Designing a minibinder against Lachnospira barstar

The target is barstar, the RNase (barnase) inhibitor, from Lachnospira.

Target sequence: MQKYSHTLTIDGNNFNDLEGFYNEIARVFTDGSFPIGHNLDALNDLLIGGNGVYKVGEPVLIRWENANKSKIDLGYNATANYYDSRMKKCHPSNRAIFQKNLDDAKSYTGDTLFDIICKMLDQNKDLIHNCNLVLL

Starting binder sequence: DLNLEIAAHRLRASGFGEDEDDPKFKEIKKVEEENGLDVNGPLSDRKYLKRALEIMIENFPKYKKHYEEILDLL

Computed backbone of the complex, before any changes:
């Protein structure tokens, strides 16, 4: 019995940082007819479907090959860099939250970018996301 | 209204309404500002979303197919 309409593979060997990850997402999750935003909100929106690869609501399996490499590449150092960059651009009301997340990442605690992205790729309990993740 | 929610997700996925320093989206942000589109405008409002899509089609013909497919949901 087929559980998923599509099986999509991202490969940690194809990228070494967050910008490369977005490029891998664009390669796998679009038909190339539009750009994707290089931010986590845009990724969340893309994952619902209607992206030229699968239709909205279709159940998909996402295989993340070489995920241990990506766990390192998108680990605490990358996460600290991410929040440091976000703090320079954020509204003052968000600065305390981003500072806390930056401090946590520098102390090797809290969620990494890898953890956050994995949660997004495994969203299958809301009304419009139907994505299931396997780390390989 | 599921179609409206889907259309909003699809438009945002292609960079609409996001305020980042990403150069790929500076043109989109400029078009939004020039046309009085609120950066945090109510993408749950069907009339607003249709207007935004029509503006995007006019200003970004290379993405016309993408925006028209979204507009067809509305």
């Amino acid at each position: 019995m087929q559980k998923y309409s599509h099986t999509l593979t991202i490969d940690g060997n194809n990228f070494n940082d967050l910008e490369g990850f977005y490029n891998e997402i664009a390669r796998v999750f679009t038909d190339g007819s539009f750009p994707i935003g290089h931010n986590l909100d845009a990724l969340n929106d893309l994952l619902i479907g209607g992206n030229g690869v699968y239709k909205v609501g279709e159940p998909v399996l996402i295989r993340w090959e070489n995920a241990n490499k990506s766990k390192i590449d998108l680990g605490y150092n990358a996460t600290a860099n991410y929040y440091d960059s976000r703090m320079k651009k954020c509204h003052p009301s968000n600065r305390a939250i981003f500072q806390k997340n930056l401090d946590d990442a520098k102390s090797y605690t809290g969620d990494t970018l890898f953890d956050i992205i994995c949660k997004m790729l495994d969203q299958n309990k809301d009304l419009i996301h139907n994505c299931n993740l396997v780390l390989l | 209204d599921l179609n409206l929610e889907i259309a909003a997700h699809r438009l945002r996925a292609s960079g609409f309404g996001e305020d980042e320093d990403d150069p790929k989206f500076k043109e989109i942000k400029k078009v939004e500002e020039e046309n009085g589109l609120d950066v945090n405008g109510p993408l749950s409002d069907r009339k607003y979303l249709k207007r935004a899509l029509e503006i995007m089609i006019e200003n970004f013909p290379k993405y016309k197919k993408h925006y028209e497919e979204i507009l067809d949901l509305l």

Every structure and binding outcome here comes from prediction, and none from measurement.

1. The predicted effect of H9L on binding is negative. In the starting binder, H9 sits in the first helix, where it hydrogen-bonds to the target's D45 and lies against D45, I48 and I128. With leucine there, the model finds no reliable way to dock the binder. Leucine could suit the isoleucines but has no polar group to offer the carboxylate of D45, so the missing hydrogen bond is a likely cause. The starting design remains the parent sequence, the best so far and the one on which the next variant is built.

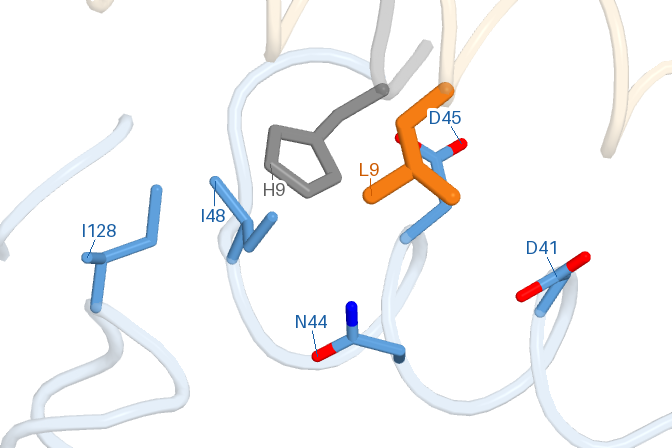
H9L beside target residues D41, N44, D45, I48 and I128, with the old side chain in gray, the new one in orange and the target's residues in blue. Each close-up shows one of several predicted models, with close polar atoms joined by dashes; a bond that most other predictions lack is treated as absent in the text.

2. The model suggests that R12E+E20D+D21A+K62R leaves affinity for the target lower than before. In the parent sequence, R12 of the first helix forms a salt bridge with the target's D45, and the loop residue D21 forms one with the target's K89. Binder residues E20 and K62 only graze the target's N39 and S33, respectively. The variant cannot be placed with confidence. Putting a negative charge next to D45 is a plausible culprit, but alanine at 21 also gives up a charge pair, and the effects cannot be separated. None of the replacements is kept.

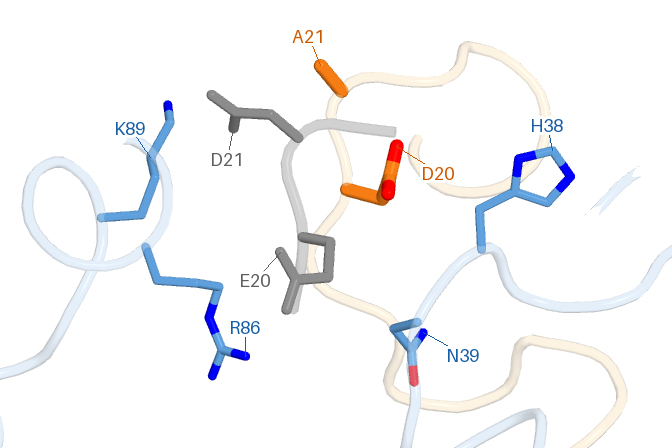
E20D and D21A near target residues H38, N39, R86 and K89, with the variant laid onto the pose of the parent sequence.

3. When E18Y is introduced into the parent sequence, predicted binding to the target is improved. E18, in the loop after the binder's first helix, holds a negative charge close to the target's equally negative D41. Tyrosine removes that charge, rests against the target's N39, D41 and A42, and makes hydrogen bonds to the D41 backbone and to D45. Both the relief of repulsion and the new contacts probably help, since a neutral ring with a hydroxyl is well suited to covering an acidic surface. E18Y is carried forward.

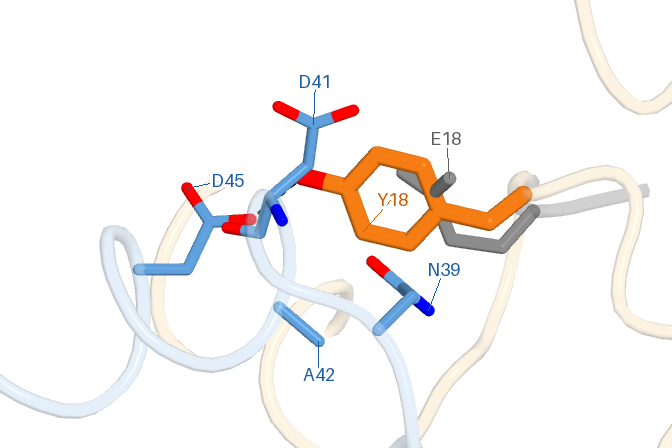
E18Y with target residues N39, D41, A42 and D45.

4. The computed effect of Y63H+H66D on binding is strongly negative. The binder's Y63, in the loop before the fourth helix, lies against the target's F34 and P35, and H66 in that helix also touches F34. The variant has no dependable bound arrangement. Histidine is smaller and more polar than tyrosine, and aspartate puts a charge beside an aromatic ring, so either could spoil the cover over this nonpolar patch. The parent sequence stays as it is.

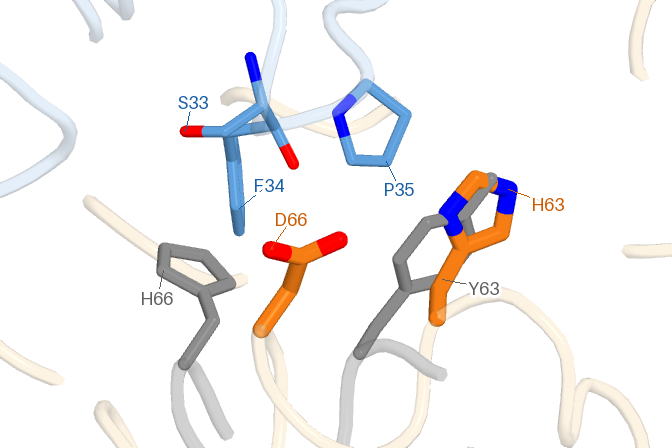
Y63H and H66D with target residues S33, F34 and P35.

5. The model suggests that R10M+Y63F leaves affinity for the target lower than before. R10, in the binder's first helix, touches the target's G50 and hydrogen-bonds to its backbone. Methionine contacts G50 and N51 but lacks that bond. F63 keeps the tyrosine's contacts with the target's F34 and P35. Elsewhere, the binder's H66 now meets the target's N51, and the salt bridge from D21 to the target's K89 disappears. The lost backbone hydrogen bond is a reasonable explanation, although removal of the tyrosine hydroxyl may also matter. Neither replacement is retained.

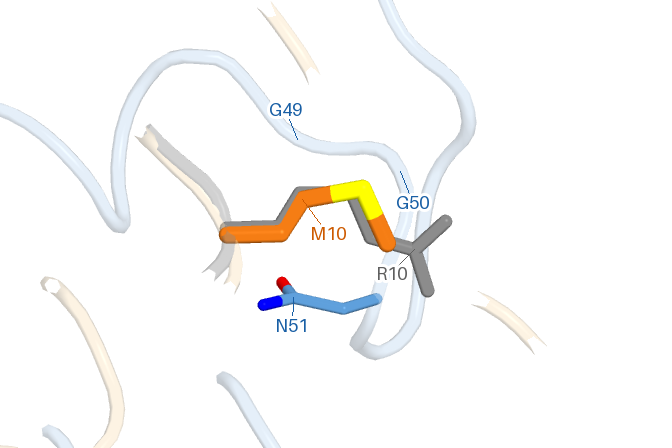
R10M with target residues G49, G50 and N51.

6. When S14T+E68K is introduced into the parent sequence, predicted binding to the target is greatly improved. S14, in the binder's first helix, touches the target's P35, and threonine reaches F34 as well. Its extra methyl group plausibly fills space against these nonpolar rings while leaving a hydroxyl in place. Position 68, in the fourth helix, has no lasting contact with the target as glutamate or lysine, though the charge reversal could act indirectly, so the gain cannot be assigned to threonine alone. It comes despite lost contacts between the binder's H9 and the target's I128, and between the binder's F25 and the target's P35. Both replacements are carried forward.

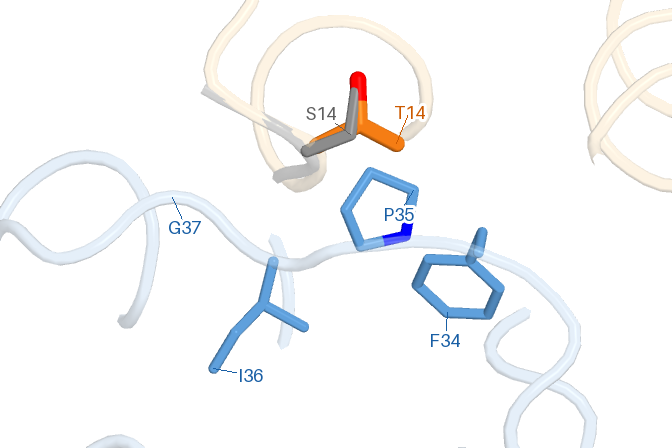
S14T with target residues F34, P35, I36 and G37.

7. The predicted effect of H9K+Y18G+D72E on binding is positive. At binder position 9, lysine trades the histidine's hydrogen bond to the target's D45 for a salt bridge, keeps the contact with I48, and also lies along D45 and I128. A long hydrocarbon stem with a positive tip fits a site where an acid adjoins nonpolar residues. Glycine at 18 gives up the tyrosine's packing and hydrogen bonds and only brushes the target's N39. Position 72, in the fourth helix, stays clear of the target, and the binder's K24 loses contact with the target's H38. Lysine is the likeliest source of the gain and may be masking a cost from glycine, but neither is tested alone. The whole set enters the parent sequence.

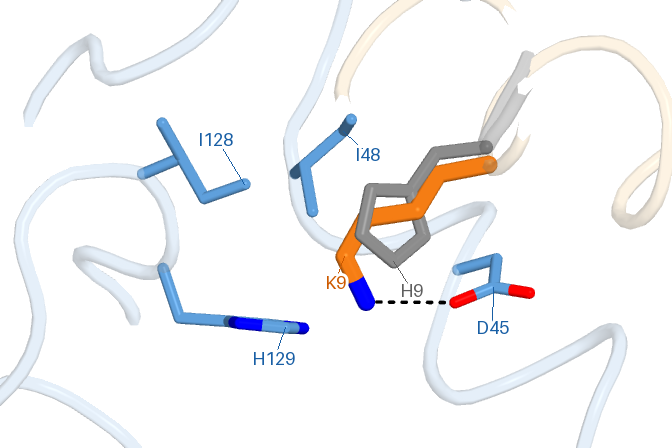
H9K with target residues D45, I48, I128 and H129.

8. The model suggests that K47E leaves affinity for the target about where it was. Position 47 is in the binder's third helix and makes no consistent contact with the target as either residue. A charge reversal away from the interface appears to matter little in this case. The replacement is not adopted.

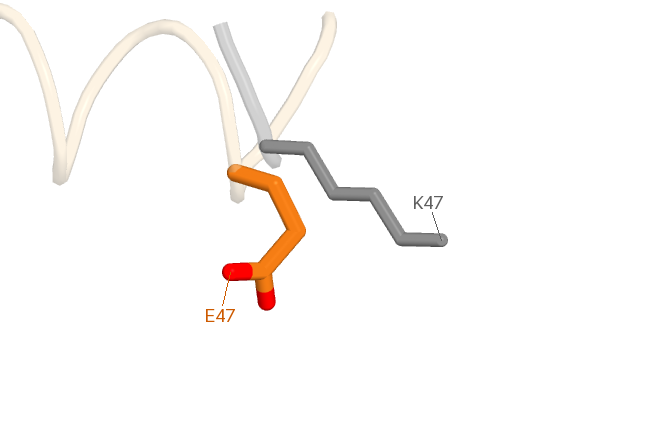
K47E, with no target residue close enough to be drawn.

9. When K9R+T14I+H66F is introduced into the parent sequence, predicted binding to the target is greatly weakened. Arginine at 9 keeps the salt bridge to the target's D45 and the packing against D45, I48 and I128. Isoleucine at 14 still touches the target's F34, as threonine does. Position 66 changes partner, with histidine lying on the target's F34 and phenylalanine on N51. The binder's R10 also gains packing and hydrogen bonds with N51. These contacts do not readily account for so large a drop, though the move toward N51 may mean that bulkier residues seat the binder differently. The variant is dropped.

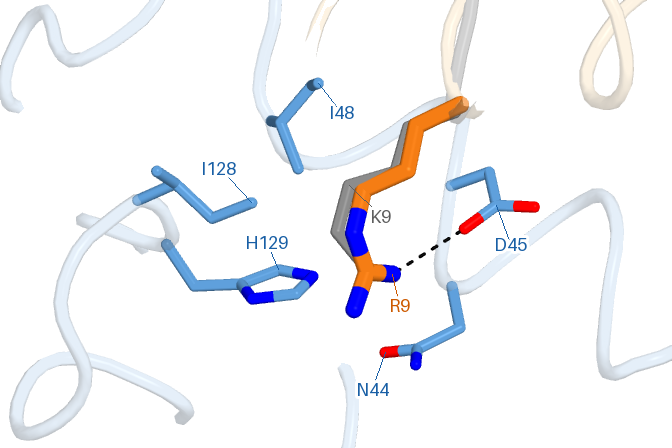
K9R with target residues N44, D45, I48, I128 and H129.

10. The computed effect of I6A on binding is strongly negative. I6, early in the binder's first helix, rests on the target's V56, and alanine makes no stable contact in its place. The loss spreads to the binder's K9, which gives up its salt bridge with the target's D45 and its contact with I128. New contacts from binder residues R10, D22 and P23 to the target's N51, N39 and H38, respectively, do not compensate. Because this is a lone replacement, it points clearly to the importance of I6, which probably holds this end of the helix where lysine can reach its partners. Isoleucine stays.

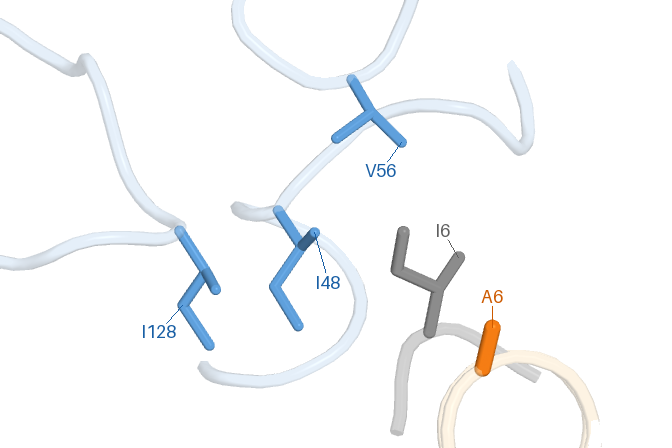
I6A with target residues I48, V56 and I128.

11. The model suggests that I6T+K9P+K24N leaves affinity for the target much lower than before. In the parent sequence, I6 contacts the target's V56, K9 engages D45, I48 and I128, and K24 in the second helix lies on the target's P35. No convincing complex is predicted for the variant. Threonine and asparagine offer less nonpolar surface than the residues they replace, while proline removes the positive charge and tends to break a helix. Any of these could contribute, and none is kept.

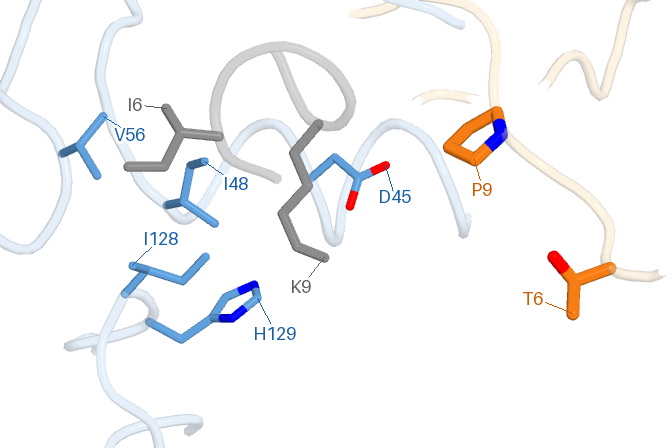
K9P and I6T near target residues D45, I48, V56, I128 and H129, with the variant laid onto the pose of the parent sequence.

12. When E5D+G18Y+K24L+E32M is introduced into the parent sequence, predicted binding to the target is improved. Tyrosine returns to binder position 18 and again covers the target's N39, D41 and A42, where glycine hardly makes contact, although its earlier hydrogen bonds do not reappear. Leucine at 24 lies on the target's P35 as lysine does, and the neighboring binder residue F25 regains its contact with that proline. Position 5 only skims the target's I128 before and after, and position 32 in the second helix stays out of the interface. The restored ring and a more nonpolar surface around P35 are the likely contributors, in unknown shares. All of these replacements are carried forward.

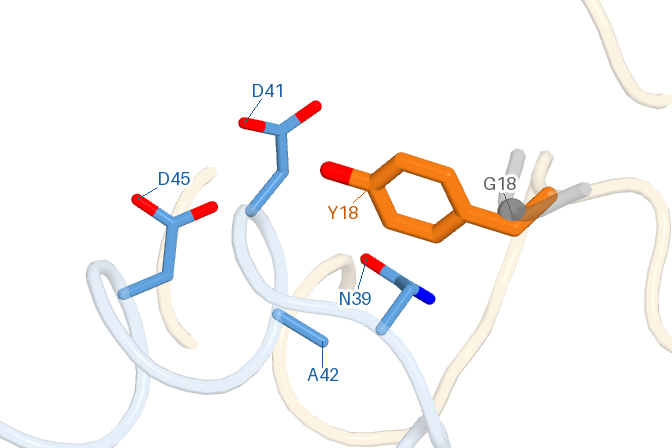
G18Y with target residues N39, D41, A42 and D45.

13. The predicted effect of Y63L+H66Y on binding is strongly negative. The binder's Y63 spans the target's S33, F34 and P35, whereas leucine reaches only F34. Tyrosine at 66 keeps the histidine's contact with F34. Binder residues T14, Y18 and E20 lose their packing against the target's P35, N39 and H38, respectively, while the binder's D19 and D22 pick up contacts along the target's G37 to N39. The pattern suggests that leucine cannot stand in for the broad ring at 63 and that the interface shifts, though the larger residue at 66 could share the blame. The parent sequence is unchanged.

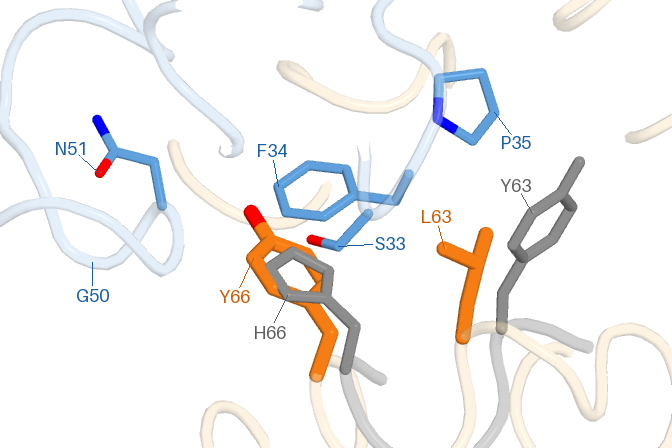
Y63L and H66Y with target residues S33, F34, P35, G50 and N51.

14. The model suggests that K9S+R10K+Y18H+Y63K leaves affinity for the target much lower than before. Every replaced binder residue is at the interface: K9 pairs with the target's D45, R10 bonds to the G50 backbone, Y18 covers N39, D41 and A42, and Y63 covers S33 to P35. The model cannot settle on a binding mode for the variant. Serine cannot form the salt bridge, and lysine at 63 puts a flexible, charged chain where a ring sat. The milder changes at 10 and 18 cannot be judged in this company. The variant is set aside.

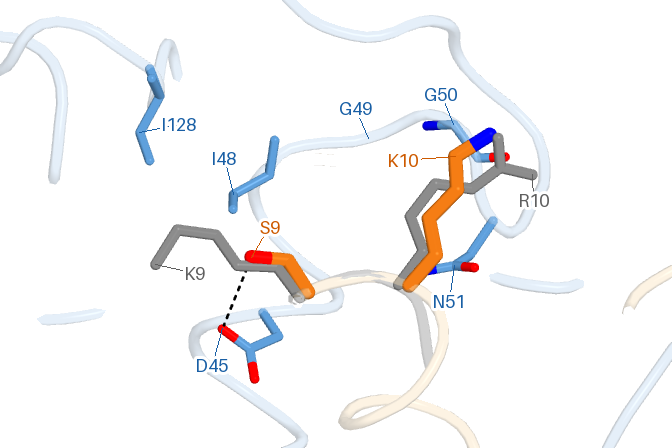
K9S and R10K with target residues D45, I48, G49, G50, N51 and I128.

15. When T14I+Y18G+Y63N is introduced into the parent sequence, predicted binding to the target is greatly weakened. Binder position 14 leaves the target's F34 and P35 for N51, glycine at 18 keeps only a glancing contact with N39, and asparagine at 63 touches F34 but not S33 or P35. The binder's E20 loses its packing on the target's H38 and its hydrogen bond to N39, and F25 comes off P35. New hydrogen bonds from the binder's R10 to N51 and from G17 to N39 do not make up for this. Glycine at 18 is tolerated in variant 7, so uncovering P35 seems the more likely cause. As in variant 9, isoleucine at 14 accompanies a move toward N51. Nothing is carried forward.

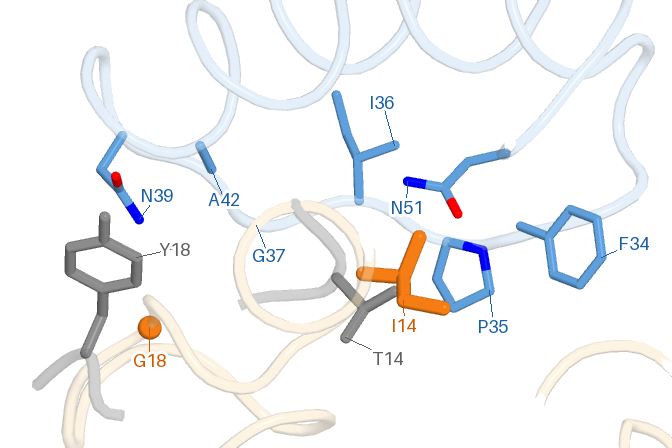
T14I and Y18G with target residues F34, P35, I36, G37, N39, A42 and N51.

16. The computed effect of A13Q+T14A on binding is strongly negative. A13, in the binder's first helix, nestles against the target's D45 and L46, and its backbone hydrogen-bonds to the backbone of the target's G37. T14 lies on the target's F34 and P35. The variant yields no trustworthy docked structure. So close an approach probably leaves no room for glutamine, and alanine at 14 has less surface to offer the rings. Neither replacement is kept.

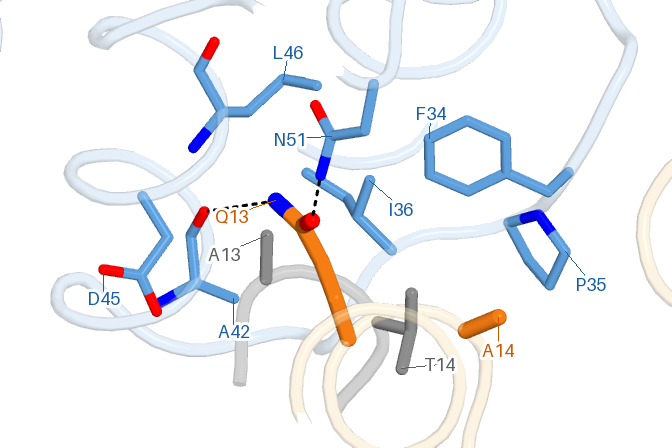
A13Q and T14A with target residues F34, P35, I36, A42, D45, L46 and N51.

The best design overall is variant 12, which differs from the start by E5D+H9K+S14T+E18Y+K24L+E32M+E68K+D72E. It is predicted to bind far better than the starting binder, and its interface is modelled with confidence.

Final binder sequence: DLNLDIAAKRLRATGFGYDEDDPLFKEIKKVMEENGLDVNGPLSDRKYLKRALEIMIENFPKYKKHYKEILELL

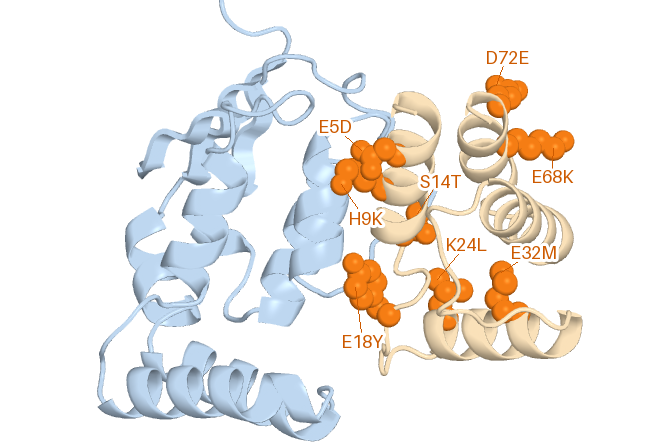
The whole final complex, with the target in pale blue, the binder in pale orange and the side chains that differ from the start as orange spheres.

Against this barstar, the predictions favor a binder whose first helix brings positive charge to the target's D45, with nonpolar contacts on either side. In that helix they favor isoleucine at 6 against the target's V56, lysine at 9 to pair with D45 while lying along I48 and I128, and arginines at 10 and 12 for the G50 backbone and D45, respectively. A small residue at 13 appears to let the backbone meet the target's G37. In the following loop, tyrosine at 18 suits the target's N39, D41 and A42, and E20 hydrogen-bonds to H38 and N39. The target's F34 and P35 are best covered by threonine at 14, leucine at 24, phenylalanine at 25, tyrosine at 63 and histidine at 66.

The predictions disfavor acidic side chains facing the target's D41 or D45, alanine at binder position 6, and a purely nonpolar residue at 9, each of which has support from a lone replacement. Proline at 9, added bulk at 13, isoleucine at 14 and every replacement tried at 10, 63 or 66 also fare poorly, but only in combination, so the case against each is less certain. New contacts with the target's N51 appear only in variants predicted to bind worse, and are no substitute for keeping D45, F34 and P35 engaged.